# Reshaping an antibody interface against PilT

The target was a protein from Actinomycetota annotated as the twitching motility protein PilT, and the sequence used may be just one domain of it.

Target sequence: MSLVLDAGALLAIDRRDRQVGAILRVAQQERIAVRTSPAAVAQVWRHGARQAQLAKILAGVAAPPLDLETGRRLGALLGVAGGSDVVDAHVASLARADDRVLTSDPDDLRDLLDALAVEADVVRV

The binder was an antibody Fv, with a heavy chain (HC) and a light chain (LC). Residues are numbered sequentially along each chain, and those without an HC or LC label belong to the target.

Starting Fv: VH: QVQLQQPGTELVKPGASVKLSCKASGYDIEEYAQHWVKQRPGQGLEWIGHIYALFGIINYNEKFKRMATLTVDKSSSTAYMQLSSLTSEDSAVYYCARFILSRERRDDYWGQGTSVTVSS VL: EIQMTQTTSSLSASLGDRVTISCRASQDISKYVNWYQQKPDGTVKLLIYYASNLQSGVPSRFSGSGSGTDYSLTISNLEQEDIATYFCQQSYKRPLTFGGGTKLEIK

A model of the two together, with the target as the first chain:
Amino acid sequence: MSLVLDAGALLAIDRRDRQVGAILRVAQQERIAVRTSPAAVAQVWRHGARQAQLAKILAGVAAPPLDLETGRRLGALLGVAGGSDVVDAHVASLARADDRVLTSDPDDLRDLLDALAVEADVVRV
Amino acid sequence: QVQLQQPGTELVKPGASVKLSCKASGYDIEEYAQHWVKQRPGQGLEWIGHIYALFGIINYNEKFKRMATLTVDKSSSTAYMQLSSLTSEDSAVYYCARFILSRERRDDYWGQGTSVTVSS
Amino acid sequence: EIQMTQTTSSLSASLGDRVTISCRASQDISKYVNWYQQKPDGTVKLLIYYASNLQSGVPSRFSGSGSGTDYSLTISNLEQEDIATYFCQQSYKRPLTFGGGTKLEIK
């Protein structure tokens, strides 16, 4: 089991949300891997000096690249699912069975996970 | 046009294995999830599992996890399901299918099914 | 796992009738229910997805409704080609599960 964060979850970290903070504290204690999309980071990151909490958390988060091969896979997924949100597609594609996806948009993430046929928990934040 | 082609029948002895094929045409087989479904005579449908090769995703119904193995061969555009240690309870029609389970569902393609008979 | 129950295993009706086939889930499935038609030759076809959405190419005499645990498929103005077995199927959680089916016969 690992955690996958979308942009909404990253924004919640930036705002020091108590629910997300508690989840991440437990993940650190249990050595649970945390992943996000570099594109989701780009949606939230503006001024590092004003985003110290997000910077601290991101130091321990894996961010697999959105390279050309990944771009082709995400395009195929979006074609199947009927969507256009590349960032949500990348986030969903990082999830595996029994993972938790932290998101502010659980319905859209669920649709992508269903298209991937992946059984992951979608947690609203 | 999308088609899924399955052999009509397979005759297998108890305790043996069988490898069922599902040849996909009209699309790149790795770009879609391939599902397998069992139907015993006169009974309902049971989901066995699926494989989404482009993403390296394979999931099984726990009931079938010890006997079923799903693979995809992109070069022959064929999905395979190997069933092992067969008993008479495994006599059934086995469907392959391509379908999407989201609220925005757009796919529904089924093979005609392979009738597997397990007899001594 | 989530059980899908179709209490009516067979149903007999006349051409032109309206019939309703019920399906109950063992828990709330938030409209993640699909309806399939299986013709006597074994051909399987999706009719309705997400409780009420009509699949492309399916006649409008088919409709779906429901929420929570209780769902139904309605077929209005029955035609000869509607002789089939109808299955509900939940896609809320894995493993995917189907109802036992309702066989429709036309008098």

The site was mostly helical. One stretch ran from R72 to A81 and included L77 and V80, with S93 nearby. Another held the acidic D107, D108, D111 and D114 along with R110, then led through A115 and L116 into a loop carrying A117 and E119.

Every structure and effect described here came from comparing computer predictions, and none was measured.

## The heavy chain around R73 and L116

The first mutant, HC A33I/L54I/R105N, looked like an upgrade on the starting design in silico. In CDR-H1, HC A33 had made no steady contact, whereas the longer isoleucine just reached A115, L116 and A117. In CDR-H2, HC I54 stayed against R73 but lacked the leucine's backbone hydrogen bond, and HC 105 was out of contact either way. LC Y32 gained a hydrogen bond to D114, and HC L101 replaced HC H50 against A117. Better filling near A115 may have helped, though no single change could be credited. All three were carried forward.

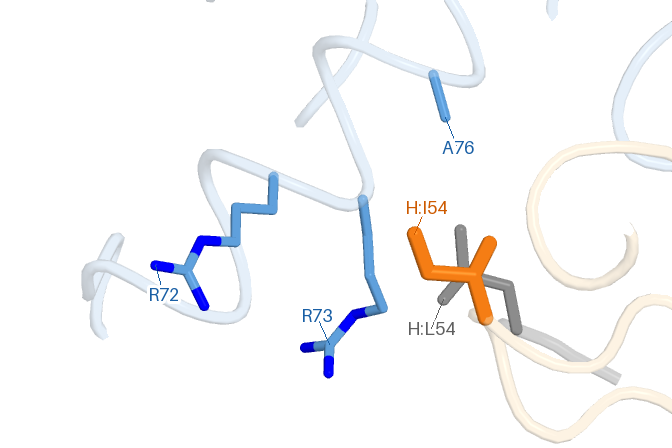
HC L54I beside R72, R73 and A76, with the old side chain in gray, the new one in orange and target residues in blue. Each close-up shows one of several predicted models, with close polar atoms joined by dashes; only those that persist from model to model count as bonds in the text.

With HC I33F/F55D in place, the binder was predicted to bind far worse, and it could not be placed reliably on the target. HC F55 had rested on R73, L77 and L116, a largely greasy patch where a short, charged aspartate would probably be costly to bury. A ring at HC 33 may also have been too bulky. Both changes were dropped.

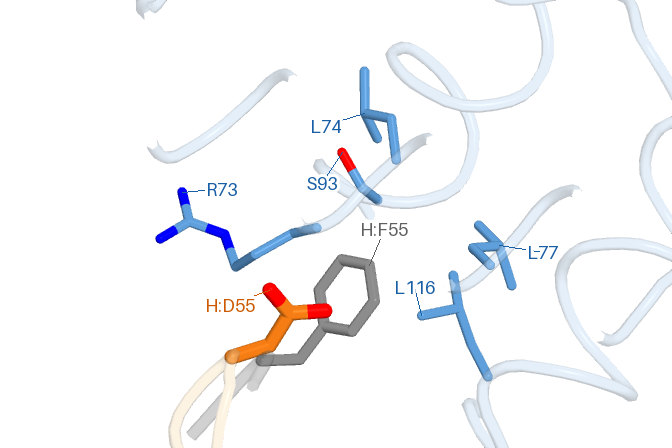
HC F55D, laid onto the earlier design's pose, with R73, L74, L77, S93 and L116.

Against the best design so far, HC F55W/L101R was expected to bind more weakly. The tryptophan kept the phenylalanine's partners and added L74 and S93. In CDR-H3, HC R101 gave up A117 for a salt bridge with D114, but also came close to the positively charged R110. Repulsion in this particular pose may have offset the gains, and the mutant was set aside.

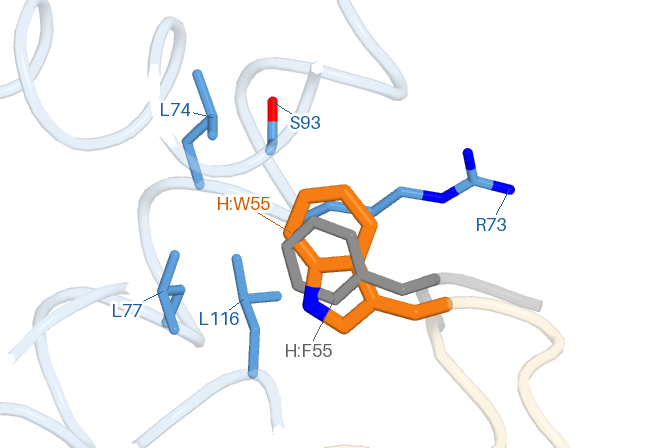
HC F55W among R73, L74, L77, S93 and L116.

HC Y52F/F55W also looked like a downgrade when modelled. Without its hydroxyl, the ring at HC 52 shifted from L116 to A76, L77 and V80, while HC W55 again spread across its patch and hydrogen-bonded to the R73 backbone. HC L101 lost A117 and LC Y32 lost D114, but the contacts offered no clear explanation. The pair was not kept.

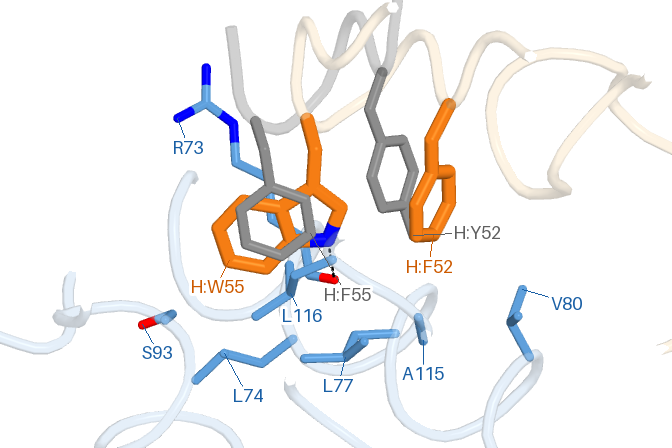
HC Y52F/F55W with R73, L77, V80, A115 and L116.

Carrying HC F55W/E104K and LC R94L, the binder was predicted to bind better. HC W55 once more extended to L74 and S93. HC E104 had lacked a steady partner, but the lysine formed a salt bridge with D111. In CDR-L3, LC L94 gave up the arginine's salt bridge with E119 and hydrogen bond to the A117 backbone, while still lying against E119. Reversing a negative charge beside the acidic helix plausibly helped, although that change was never isolated. This became the best design so far.

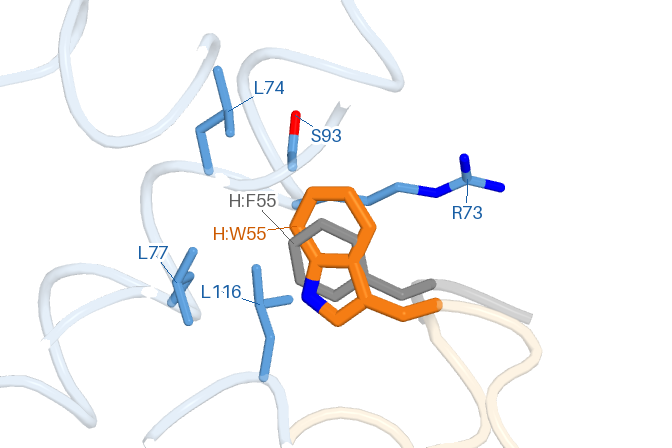
HC F55W shown with R73, L74, L77, S93 and L116.

## The acidic helix and the edges of the site

Next to that design, HC I54T/R103H with LC Y32I was expected to bind far more weakly. HC R103 had lain against D111 and formed a salt bridge with it; the shorter, mostly neutral histidine offered only a hydrogen bond. LC I32, in CDR-L1, had no hydroxyl for D114 and lost contact. HC T54 still touched R73, but without the backbone hydrogen bond that the isoleucine made in the best design so far. A weaker hold on the aspartates was a likely cause, and nothing was kept.

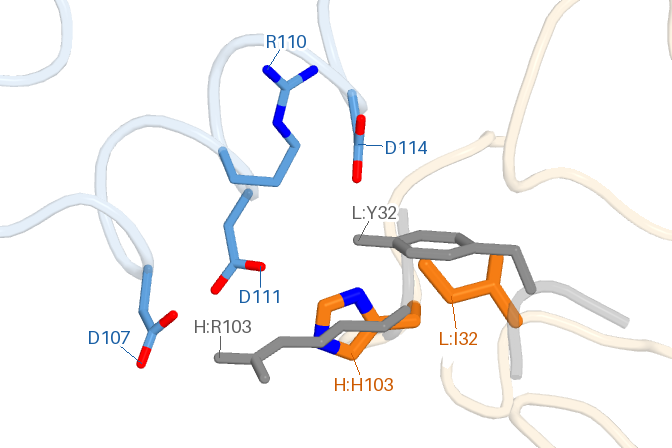
HC R103H and LC Y32I facing D107, R110, D111 and D114.

HC E31Y/I33S/I54F looked like a large downgrade in the model. HC Y31 met A76 as the glutamate had, and HC F54 added R72 while holding on to R73. The small, polar HC S33 lost the isoleucine's light touch on A115, L116 and A117. That may have left a gap, but such modest contact differences hardly explained so large a drop. The mutant was discarded.

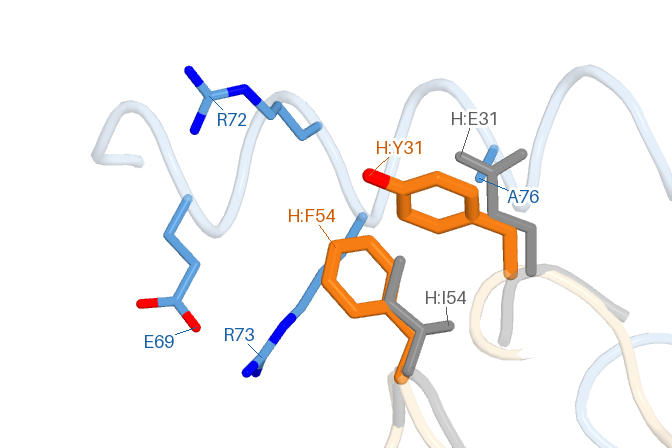
HC E31Y/I54F near E69, R72, R73 and A76.

With LC K93N/L94N, predicted binding stayed about the same. LC 93 only brushed E119 as either residue. LC N94 lost the leucine's snug contact with E119 but kept the backbone hydrogen bond, which needs no particular side chain. This edge seemed tolerant, and the best design so far stood.

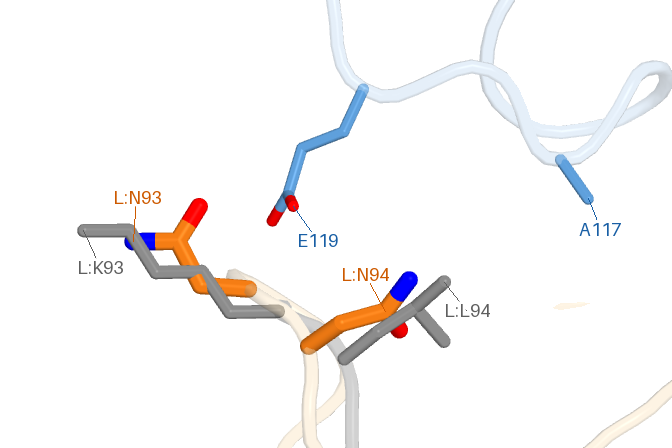
LC K93N/L94N beside A117 and E119.

The HC E31W/W55M/I57N mutant was expected to bind more weakly than the best design so far. HC W31 found no partner beyond A76. The slimmer HC M55 kept R73, L77 and L116 but lost L74 and S93, and HC N57 traded a nonpolar contact with L116 for a hydrogen bond to its backbone. Thinner hydrophobic cover around L116 probably hurt, and the changes were dropped.

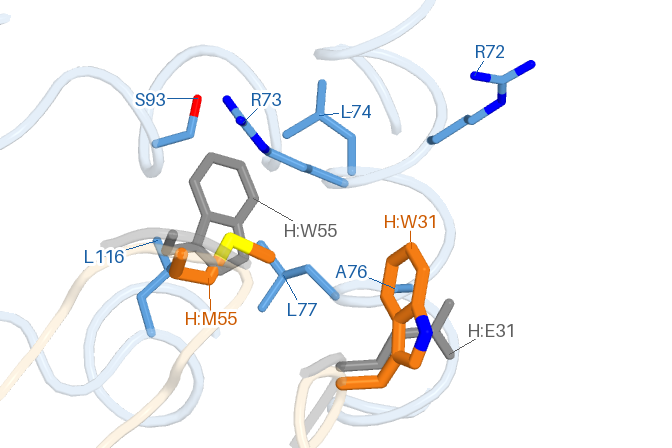
HC E31W/W55M with R73, L74, A76, L77, S93 and L116.

In silico, HC R103Q with LC Y32W looked like a large downgrade. The neutral glutamine could not form the arginine's salt bridge and merely grazed D111. The tryptophan likewise only skimmed D114, to which the tyrosine had hydrogen-bonded. This again suggested that the acidic helix favored a charged partner. Neither change was kept.

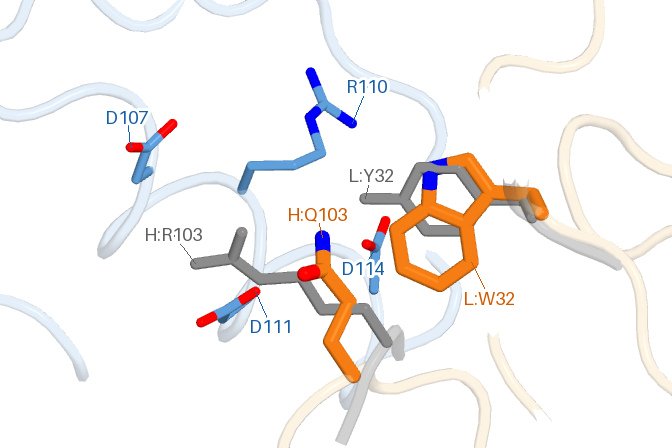
HC R103Q and LC Y32W opposite D107, R110, D111 and D114.

## CDR-H2 and CDR-H3 across the site

With HC H50P/Y52R/R103L, the binder was predicted to bind far worse, and no dependable complex emerged. HC H50 had only brushed A117, but a proline there could distort the strand leading into CDR-H2. HC R52 put a charge where a ring had met L116, and leucine at HC 103 could not pair with D111. Any of these might have been responsible, and all were discarded.

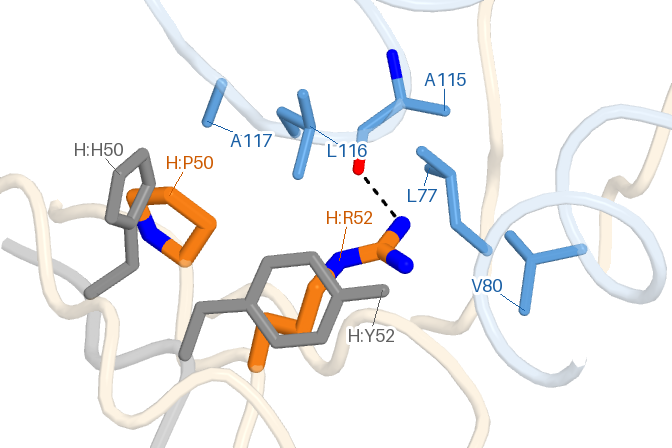
HC H50P/Y52R with L77, V80, A115, L116 and A117.

Compared with the best design so far, HC I57G/S102Q/R103V was expected to bind far more weakly, again with no trustworthy placement. Glycine removed the side chain that had covered L116, and valine removed the charge facing D111. HC S102 had sat lightly against D111, D114 and A115, where glutamine may have been a tight fit. This mutant was also left behind.

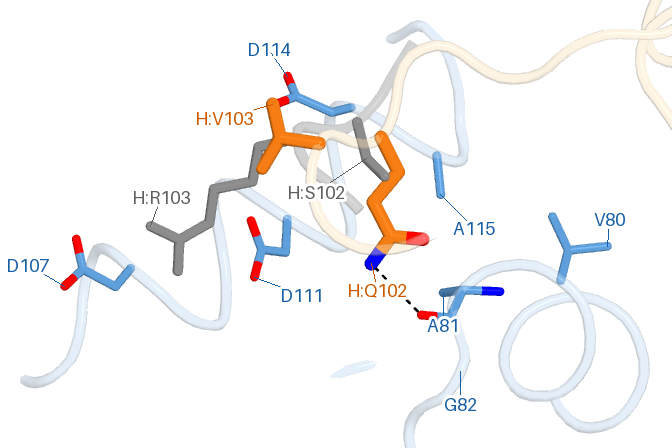
HC S102Q/R103V with V80, D107, D111, D114 and A115.

HC I100F/L101G/R103L looked like another large downgrade when modelled. HC F100 kept V80 and reached D114, but HC G101 lost A117, HC L103 only grazed D111, and LC Y32 lost its hydrogen bond to D114. An extra ring contact apparently could not make up for the missing salt bridge and a possibly floppier loop. None of it was carried forward.

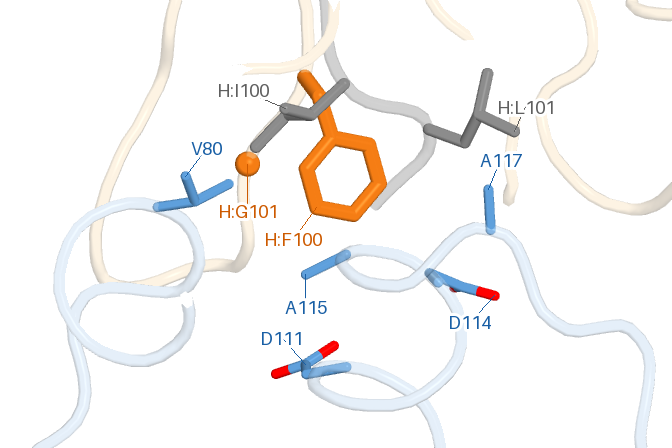
HC I100F/L101G with V80, D111, D114, A115 and A117.

With HC H50F/W55T/L101R, predicted binding was far worse, and the binder had no reliable position on the target. Threonine was probably too small to cover the tryptophan's patch of R73, L74, L77, S93 and L116. The other two changes replaced side chains next to A117, and their share could not be separated. The best design so far remained.

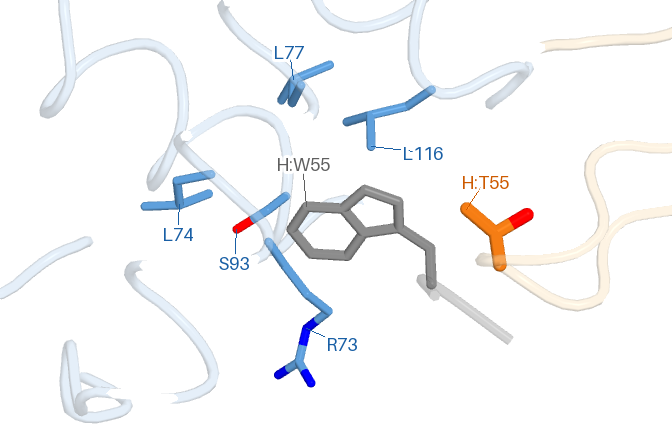
HC W55T with R73, L74, L77, S93 and L116.

Set against that design, HC Y52F/L101R was expected to bind more tightly. HC F52 moved from L116 onto the nonpolar A76, L77 and V80, while HC I33 settled against V80 and A115. HC R101 left A117 and formed salt bridges with D114 and E119, this time without crowding R110. Hydrogen bonds from HC N59, LC Y32 and LC L94 were lost, but both changes were kept.

Each had earlier appeared in a mutant predicted to be worse. They were now together, and in a background with HC K104 and LC L94. One possibility is that removing LC R94 had freed E119 for the new arginine.

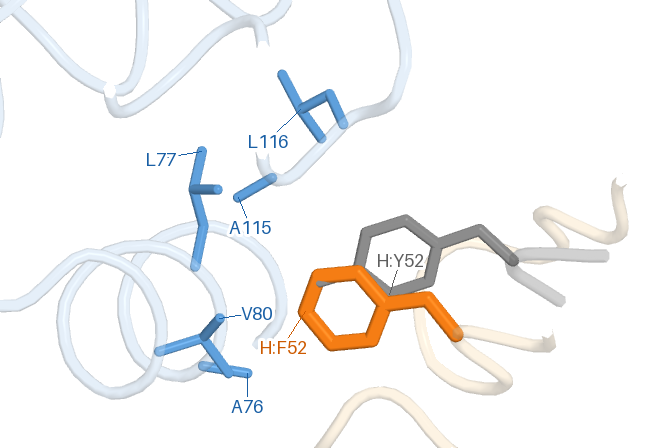
HC Y52F with A76, L77, V80, A115 and L116.

## What this target wants from a binder

That last mutant was the best overall, with a confidently modelled interface and far better predicted binding than the start. It carried HC A33I/Y52F/L54I/F55W/L101R/E104K/R105N and LC R94L.

Final Fv: VH: QVQLQQPGTELVKPGASVKLSCKASGYDIEEYIQHWVKQRPGQGLEWIGHIFAIWGIINYNEKFKRMATLTVDKSSSTAYMQLSSLTSEDSAVYYCARFIRSRKNRDDYWGQGTSVTVSS VL: EIQMTQTTSSLSASLGDRVTISCRASQDISKYVNWYQQKPDGTVKLLIYYASNLQSGVPSRFSGSGSGTDYSLTISNLEQEDIATYFCQQSYKLPLTFGGGTKLEIK

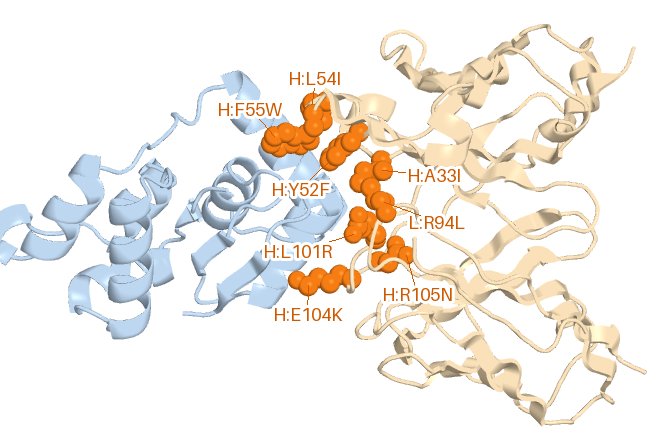
The whole final complex, with the target in pale blue, the binder in pale orange and side chains that differ from the start as orange spheres.

The predictions favored an interface carried by the heavy chain, with hydrophobic cover on one side. That meant a large aromatic at HC 55 over L74, L77 and L116, phenylalanine at HC 52 against A76, L77 and V80, and isoleucines at HC 33, 54, 57 and 100 around them. On the other side they favored long, positive side chains in CDR-H3: HC R103 and HC K104 for D108 and D111, and HC R101 for D114 and E119. LC 93 and 94 appeared more forgiving.

The predictions argued against small or charged residues at HC 55, against shrinking HC 33 or HC 57, and most consistently against replacing HC R103, since every mutant that did so fared far worse. Because changes always came in groups, these preferences are inferences, and those at HC 52, 55 and 101 appeared to depend on the residues around them.